Designing a minibinder against a bacterial protein with an F420-non-reducing hydrogenase iron-sulfur subunit D domain

The target, a bacterial F420-non-reducing hydrogenase iron-sulfur subunit D domain-containing protein, is represented by this sequence: MKFNTVPKLTLFHCLNSFEEPSSPIDGCEVKTVRMACSSMTKDVHLLRAFEAGADAVLVLVCPGKSCRHAEGSLRASKRVDYVKTILDSIGMDGRRLNIFNTTAKDKGAITKIIQNTLLDLQTLGPNPALNHLN

The starting binder has 67 residues: SEVEEEFEAFLRRIGPNSKDGRRMWKAYQMVLERSAEEDDEDEGEDAEEILRLVLIFYRRIFRAARN

Co-folded model of the target and the binder:
């Protein structure tokens, strides 16, 4: 990996989509941001996570009725797609931002999502918008 | 607004018909169109912050690429 430190992930999640593991996840630093429901996913907050140092951002939304009808996850997905297009246009690559339907009970799914994100970052590299002292 | 003026001034500096200029113009229009569709005062403030972040990110990436 071409990182000076471990990759930094910011993980936006609904109340029931994620449960913090009892032990740290090897090979990355994870910051969590809790949302009351997926419809509260805001474009500007996703971009601010990258400004704050995230190399990748994950949005975990629970299936079902945690939001107004089933449409909350669709709206979150549309906002993620919008931000992906912005990331592409400025040279950051929209693959740094992804959304998944998860439940906190499926511990294996969360681990797999993070592992796949770390694989993507091997190709993408560290966040290019962070000011380099060199 | 001041952010919109700064964005447009930046576009003039890099050339609005350049590859980067067209990409930045597209991002600018997307943000403005999204803000108008939401019909929320808070969304207008979010749009200005999104534009500011886009300028910051692009300037940092563009500067690194030119070095």
């Amino acid at each position: 990996m071409k990182f000076n430190t471990v990759p930094k992930l910011t993980l936006f999640h609904c109340l029931n989509s994620f449960e913090e593991p009892s032990s740290p996840i090897d090979g990355c630093e994870v910051k969590t941001v809790r949302m009351a429901c997926s419809s509260m996913t805001k474009d500007v907050h996703l971009l601010r996570a990258f400004e704050a140092g995230a190399d990748a951002v994950l949005v975990l939304v629970c299936p079902g009725k945690s939001c107004r009808h089933a449409e909350g996850s669709l709206r979150a997905s549309k906002r993620v797609d919008y931000v992906k297009t912005i990331l592409d246009s400025i040279g950051m690559d929209g693959r740094r931002l992804n959304i998944f339907n998860t439940t906190a009970k499926d511990k294996g799914a969360i681990t797999k999502i993070i592992q796949n994100t770390l694989l993507d970052l091997q190709t993408l590299g560290p966040n290019p918008a962070l000011n380099h002292l060199n | 607004s001041e952010v919109e003026e700064e964005f447009e001034a930046f576009l003039r500096r890099i050339g609005p018909n350049s590859k980067d200029g067209r990409r930045m113009w597209k991002a600018y229009q997307m943000v403005l169109e999204r803000s108008a569709e939401e019909d929320d005062e808070d969304e207008g403030e979010d749009a200005e912050e999104i534009l500011r972040l886009v300028l910051i990110f692009y300037r940092r990436i563009f500067r690194a690429a030119r070095n």

The site on the target has a largely nonpolar center, made of helical residues Leu47, Phe50, Tyr82, Ile86 and Ile90 and loop residues Met92, Pro128 and Ala129. Charged Lys42, Asp43, Arg48 and Glu51 border it. The binder meets this surface with its second and third helices.

All structures and binding effects described here are computed by a predictive model, not measured. Each candidate is made from, and compared with, the best design so far, called the parent. Mutations are always in the binder.

Candidate 1 carries Ala27→Leu/Glu33→Arg. In the second helix, Ala27 only grazes target Ser89, and Glu33 has no steady partner on the target. The candidate is a better predicted binder and becomes the parent. Leu27 reaches target Ile86, and binder Arg23 and Met24 now meet target Ser89. Arg33 makes no steady contact, so the added nonpolar packing at 27 is the likelier cause, although the mutations are not tested separately.

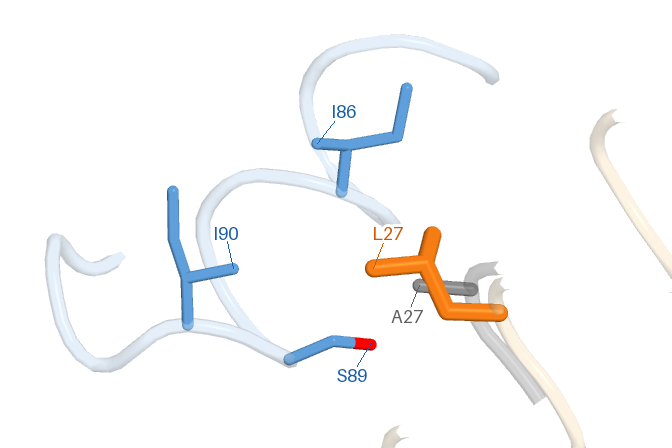
Ala27→Leu near target Ile86, Ser89 and Ile90, with the old side chain gray, the new one orange and target residues blue. These views use one predicted model apiece and draw its polar contacts as dashes; the text goes by what most predictions agree on, which may be fewer bonds.

Candidate 2 makes Ile50→Asn/Val54→Ile in the third helix, where Ile50 rests on target Val44 and Leu47 and Val54 brushes target Ile86 and Ile90. Predicted binding is essentially unchanged, and the parent stays. Asn50 keeps the same neighbors, while Ile54 settles against target Ile86. Both changes may be tolerated, or better packing at 54 may offset a polar group at 50.

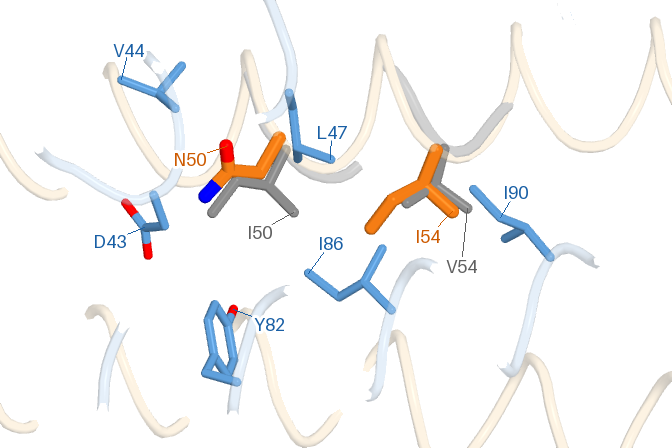
Ile50→Asn/Val54→Ile with target Asp43, Val44, Leu47, Tyr82, Ile86 and Ile90.

Candidate 3 has Leu27→Ile/Phe57→Asp. Leu27 lies against target Ile86, and Phe57 spreads over target Leu47, Phe50, Glu51, Ile90, Met92 and Ala129. Predicted binding is reduced, so the pair is dropped. Of those partners Asp57 retains only Ala129, and Ile27 touches target Ser89 instead of Ile86. A carboxylate is probably ill suited to the greasy patch, though the shift at 27 may also cost something.

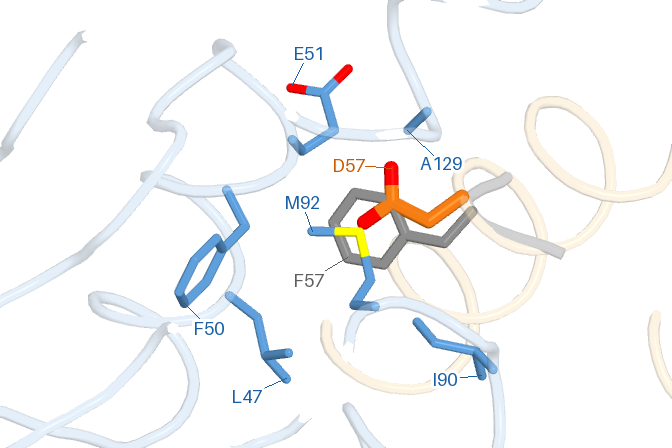
Phe57→Asp with target Leu47, Phe50, Glu51, Ile90, Met92 and Ala129.

In candidate 4, Asp46→Glu/Leu53→Asp alters a salt bridge to target Lys42 and a side chain lying across target Leu47 and Glu51. This is a poorer predicted binder and is set aside. Glu46 loses the bridge and sits near target Asp43. Asp53 pairs with target Arg48, but leaves Leu47 and is close to Glu51. Like-charge repulsion and lost nonpolar contact plausibly outweigh the new ion pair.

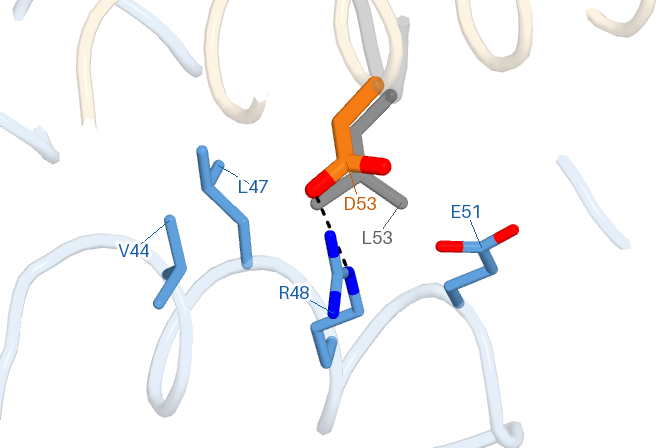
Leu53→Asp with target Val44, Leu47, Arg48 and Glu51.

Candidate 5 combines Leu27→Phe/Asp46→Glu, at residues that contact target Ile86 and Lys42, respectively. Predicted binding is greatly reduced, and neither mutation is kept. Here Glu46 preserves the salt bridge and touches target Val44. Phe27 reaches target Tyr82 as well as Ile86, but binder Met24 and Met30 lose target Ser89 and Thr85. The rigid ring may disturb the seating of the second helix, although the contacts hardly explain so large a loss.

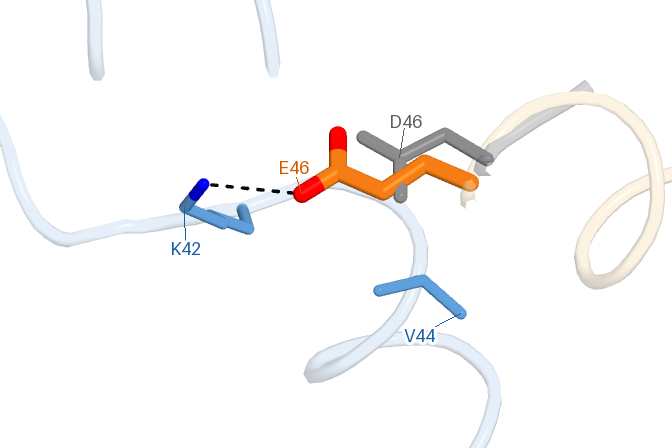
Asp46→Glu with target Lys42 and Val44.

Candidate 6 introduces Leu53→Phe/Ile61→Met. Leu53 covers target Leu47 and Glu51, while Ile61 nestles against the target's loop residues Met92, Pro128 and Ala129. The result is a poorer predicted binder, leaving the parent in place. Phe53 extends to target Phe50 and Ile90, while binder Phe57 loses Leu47, and Met61 trades target Met92 for Gly91. The neighboring rings may be competing for space, or methionine may fit the loops less well.

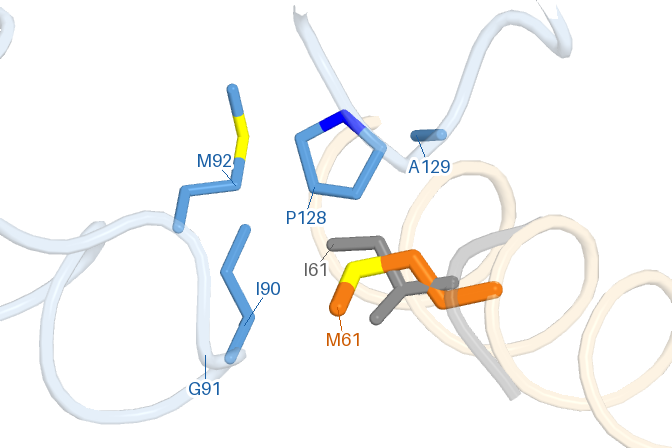
Ile61→Met with target Ile90, Gly91, Met92, Pro128 and Ala129.

Candidate 7 carries Ser35→Ala/Phe57→Leu. Ser35 has no steady target contact, whereas Phe57 spans the patch from target Leu47 to Ala129. Predicted binding is improved, and this design takes over as parent. Leu57 touches only target Glu51, Ile90 and Met92, but its neighbors gain: binder Leu53 meets target Arg48, Tyr58 meets target Ile90, and Arg60 hydrogen-bonds to the backbone of target Glu51. A smaller hydrophobic residue may let the third helix settle closer. Ala35, still without contacts, could help by favoring helical structure.

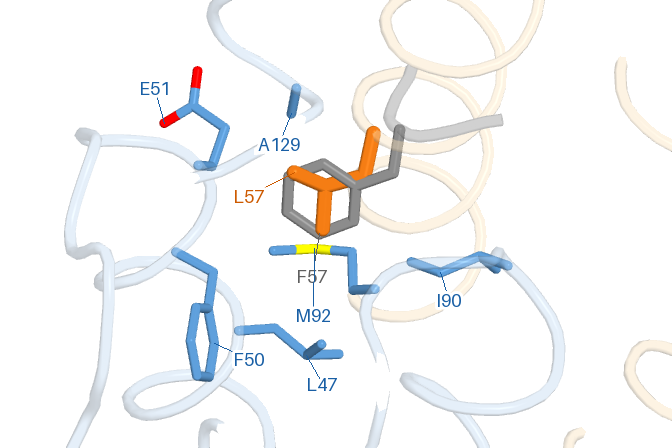
Phe57→Leu with target Leu47, Phe50, Glu51, Ile90, Met92 and Ala129.

Candidate 8 makes Val31→Leu/Arg60→Lys. Val31 scarcely reaches target Tyr82. Arg60 forms a salt bridge and a hydrogen bond with target Glu51 and leans on Ala129 and His132. The candidate is a better predicted binder and is carried forward as parent. Leu31 now contacts target Ile86, while Lys60 keeps only Ala129. Since position 60 gives up interactions, the gain more likely comes from leucine's longer nonpolar reach.

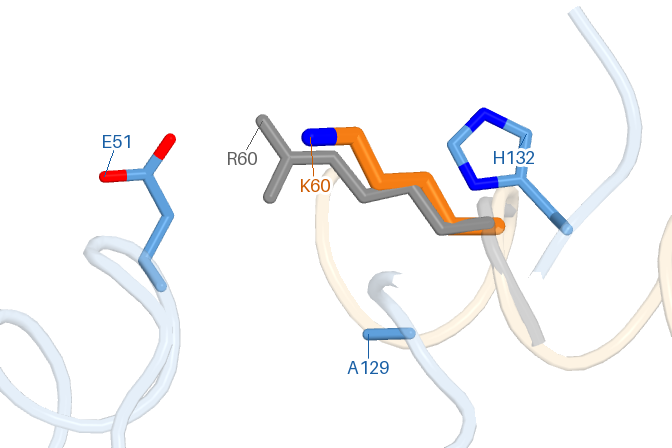
Arg60→Lys with target Glu51, Ala129 and His132.

Candidate 9 has Leu31→Gln/Ile50→Asn, replacing side chains that rest on target Ile86 and on target Asp43, Val44 and Leu47, respectively. It is a far poorer predicted binder and is discarded. Gln31 leaves Ile86 and hydrogen-bonds to target Tyr82, and Asn50 bonds to the backbone of target Val44. These bonds apparently cannot replace hydrophobic burial. Asn50 was tolerated in candidate 2, which casts suspicion on Gln31, though Ile54 may have compensated there.

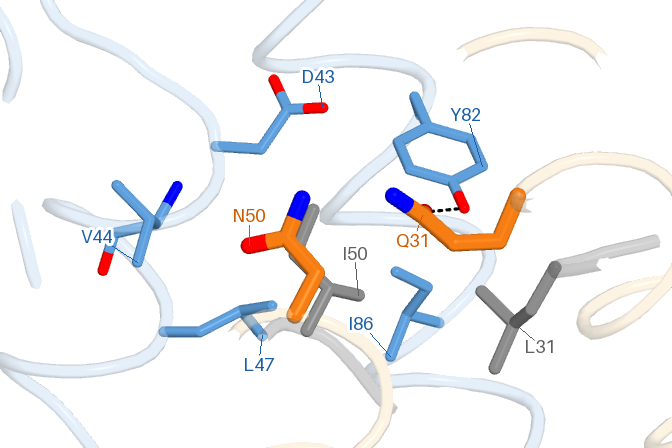
Leu31→Gln/Ile50→Asn with target Asp43, Val44, Leu47, Tyr82 and Ile86.

In candidate 10, the mutations are Leu27→His/Arg34→Lys. Leu27 now lies on target Ile86 and Ser89, and Arg34 on target Tyr82. Predicted binding is sharply reduced, so the parent stands. Both new residues keep these partners, but binder Arg23, Met24 and Met30 lose target Ser89, Ile90 and Thr85, respectively. As with Phe27, a ring may unseat the second helix, and histidine is also polar. A contribution from Lys34 cannot be excluded.

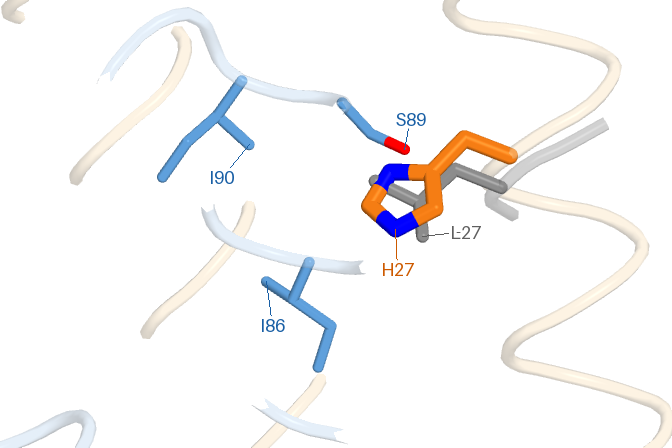
Leu27→His with target Ile86, Ser89 and Ile90.

Candidate 11 pairs Leu11→Val/Tyr58→Leu. Leu11, in the first helix, has no steady target contact, and Tyr58 lies against target Ile90. Predicted binding is about the same, and the pair is not adopted. Val11 likewise makes no contact, and Leu58 still covers Ile90, suggesting that this contact needs neither the ring nor its hydroxyl.

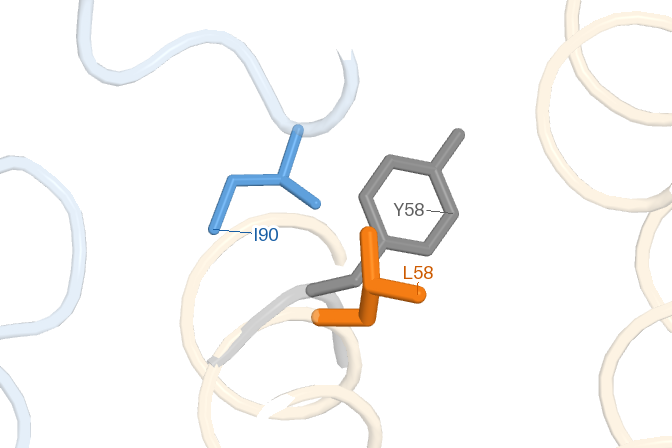
Tyr58→Leu with target Ile90.

Candidate 12 carries Leu11→Val/Lys60→Arg, changing the same first-helix residue and a lysine that touches target Ala129. Predicted binding is again unchanged, and the parent is retained. Arg60 restores the salt bridge to target Glu51 and hydrogen-bonds to the backbones of Glu51 and Ala129. Such bonds at the rim may gain little over bonds to water.

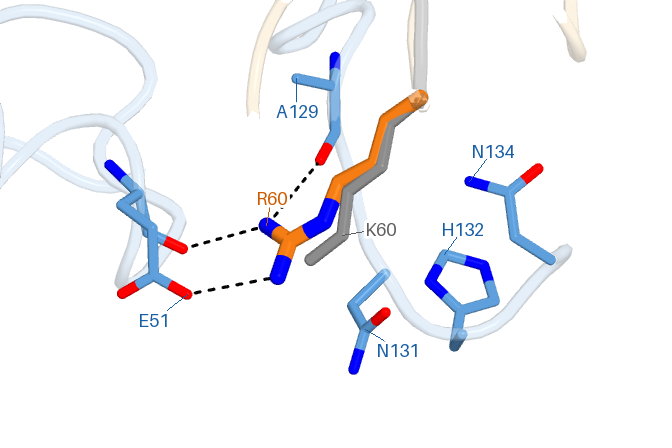
Lys60→Arg with target Glu51, Ala129, Asn131, His132 and Asn134.

Candidate 13 makes Asp42→Glu/Lys60→Arg. Binder Asp42 has no steady target partner in this parent, and Lys60 rests on target Ala129. The candidate is neither a better nor a poorer predicted binder, and is not kept. Glu42 reaches target Lys42 and Arg60 pairs with target Glu51, which again suggests that peripheral salt bridges add little.

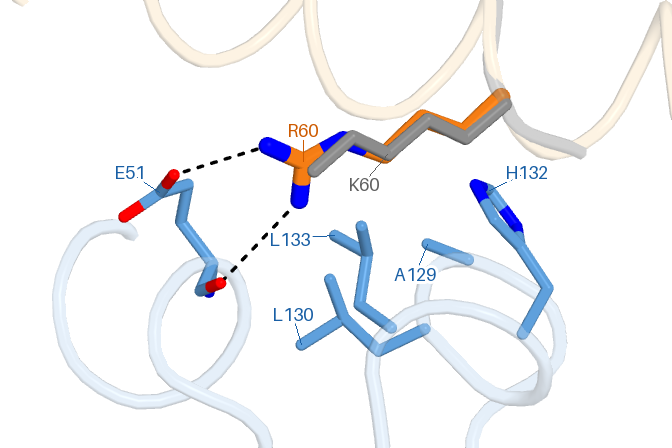
Lys60→Arg with target Glu51, Ala129, Leu130, His132 and Leu133.

Candidate 14 has Glu49→Asp/Lys60→Arg. Glu49 touches target Val44 and forms a salt bridge with target Arg48, while Lys60 meets target Ala129. With predicted binding effectively unchanged, the parent remains. The shorter Asp49 keeps the bridge but loses Val44, and Arg60 once more engages target Glu51. The repeated indifference to arginine supports Leu31 as the source of the gain in candidate 8.

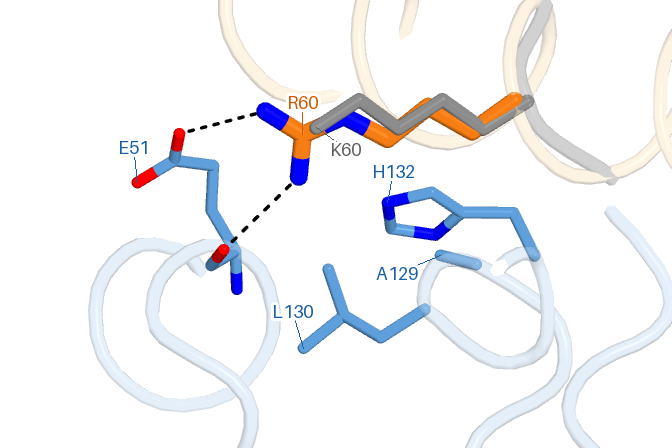
Lys60→Arg with target Glu51, Ala129, Leu130 and His132.

Candidate 15 introduces Arg34→Trp/Ile61→Asn. Arg34 lies along target Tyr82, and Ile61 sits among target Ile90, Met92, Pro128 and Ala129. This is a much poorer predicted binder and goes no further. Trp34 adds contacts with target Lys78 and Arg79 and a hydrogen bond to Asp43. Asn61 bonds to the backbone of target Ile90 but packs only against Pro128. Losing the nonpolar filling of the loop pocket is the likely cost, though the bulky tryptophan may share the blame.

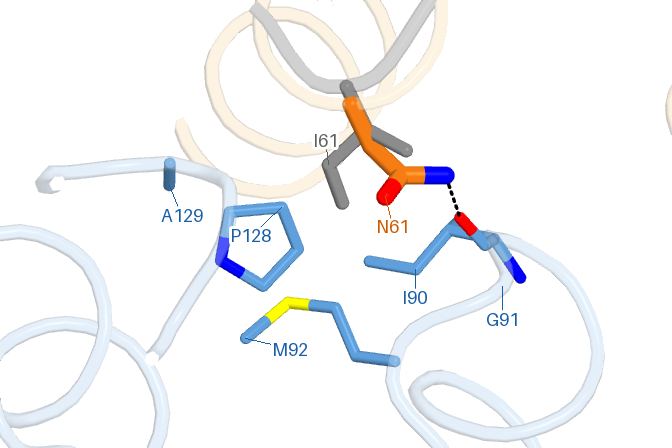
Ile61→Asn with target Ile90, Gly91, Met92, Pro128 and Ala129.

Candidate 16 combines Glu49→His/Lys60→Glu, at the residue bridging to target Arg48 and the one touching target Ala129. Predicted binding shows no clear change, and the parent is kept. His49 only skims target Val44 and Arg48, and Glu60 still meets Ala129. Removing a salt bridge and reversing a charge are tolerated together, probably because both positions lie at the edge of the interface.

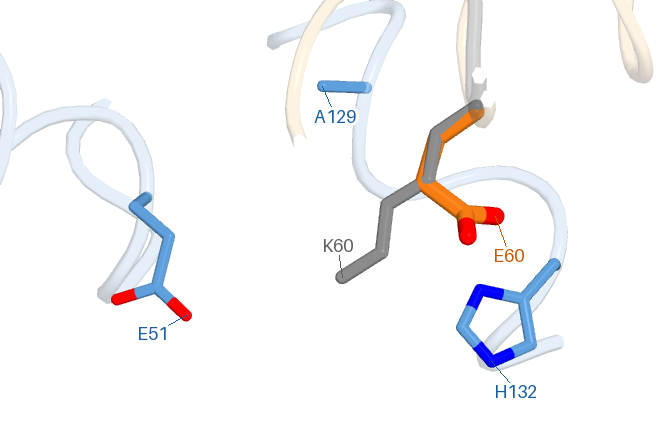
Lys60→Glu with target Glu51, Ala129 and His132.

The best design is candidate 8, a far better predicted binder than the start, with a confidently modelled interface. It carries Ala27→Leu/Val31→Leu/Glu33→Arg/Ser35→Ala/Phe57→Leu/Arg60→Lys, and its sequence is: SEVEEEFEAFLRRIGPNSKDGRRMWKLYQMLLRRAAEEDDEDEGEDAEEILRLVLILYRKIFRAARN

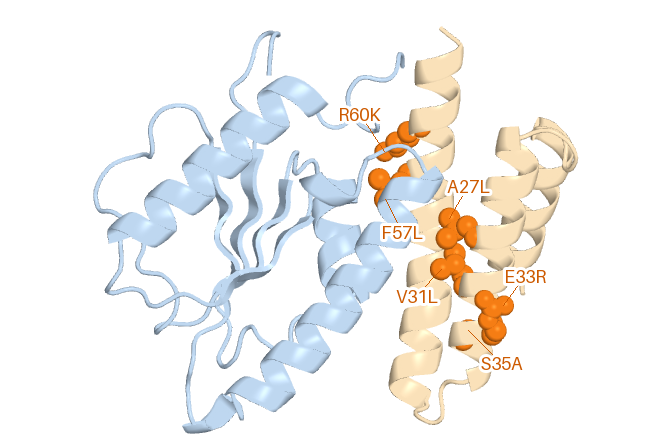
The whole final complex, with the target pale blue, the binder pale orange and side chains that differ from the start as orange spheres.

For this target, the predictions favor well-fitted aliphatic side chains, with the caution that every mutation was tested in a pair. Binder positions 27 and 31 do best with leucine against target Ile86. Leucine at 53 covers target Leu47, leucine at 57 meets target Ile90, and isoleucine at 61 fills the pocket by target Met92, Pro128 and Ala129. Binder Met30 and Arg34 cover target Tyr82 and Asp46 pairs with target Lys42, and no candidate replacing Arg34 or Asp46 matches its parent. Position 58 accepts tyrosine or leucine, while 42, 49 and 60 tolerate changes with little predicted reward for extra salt bridges. The predictions argue against rings at 27 and 53, acids at 53 and 57, and polar amides at 31 and 61, even when these bring new contacts.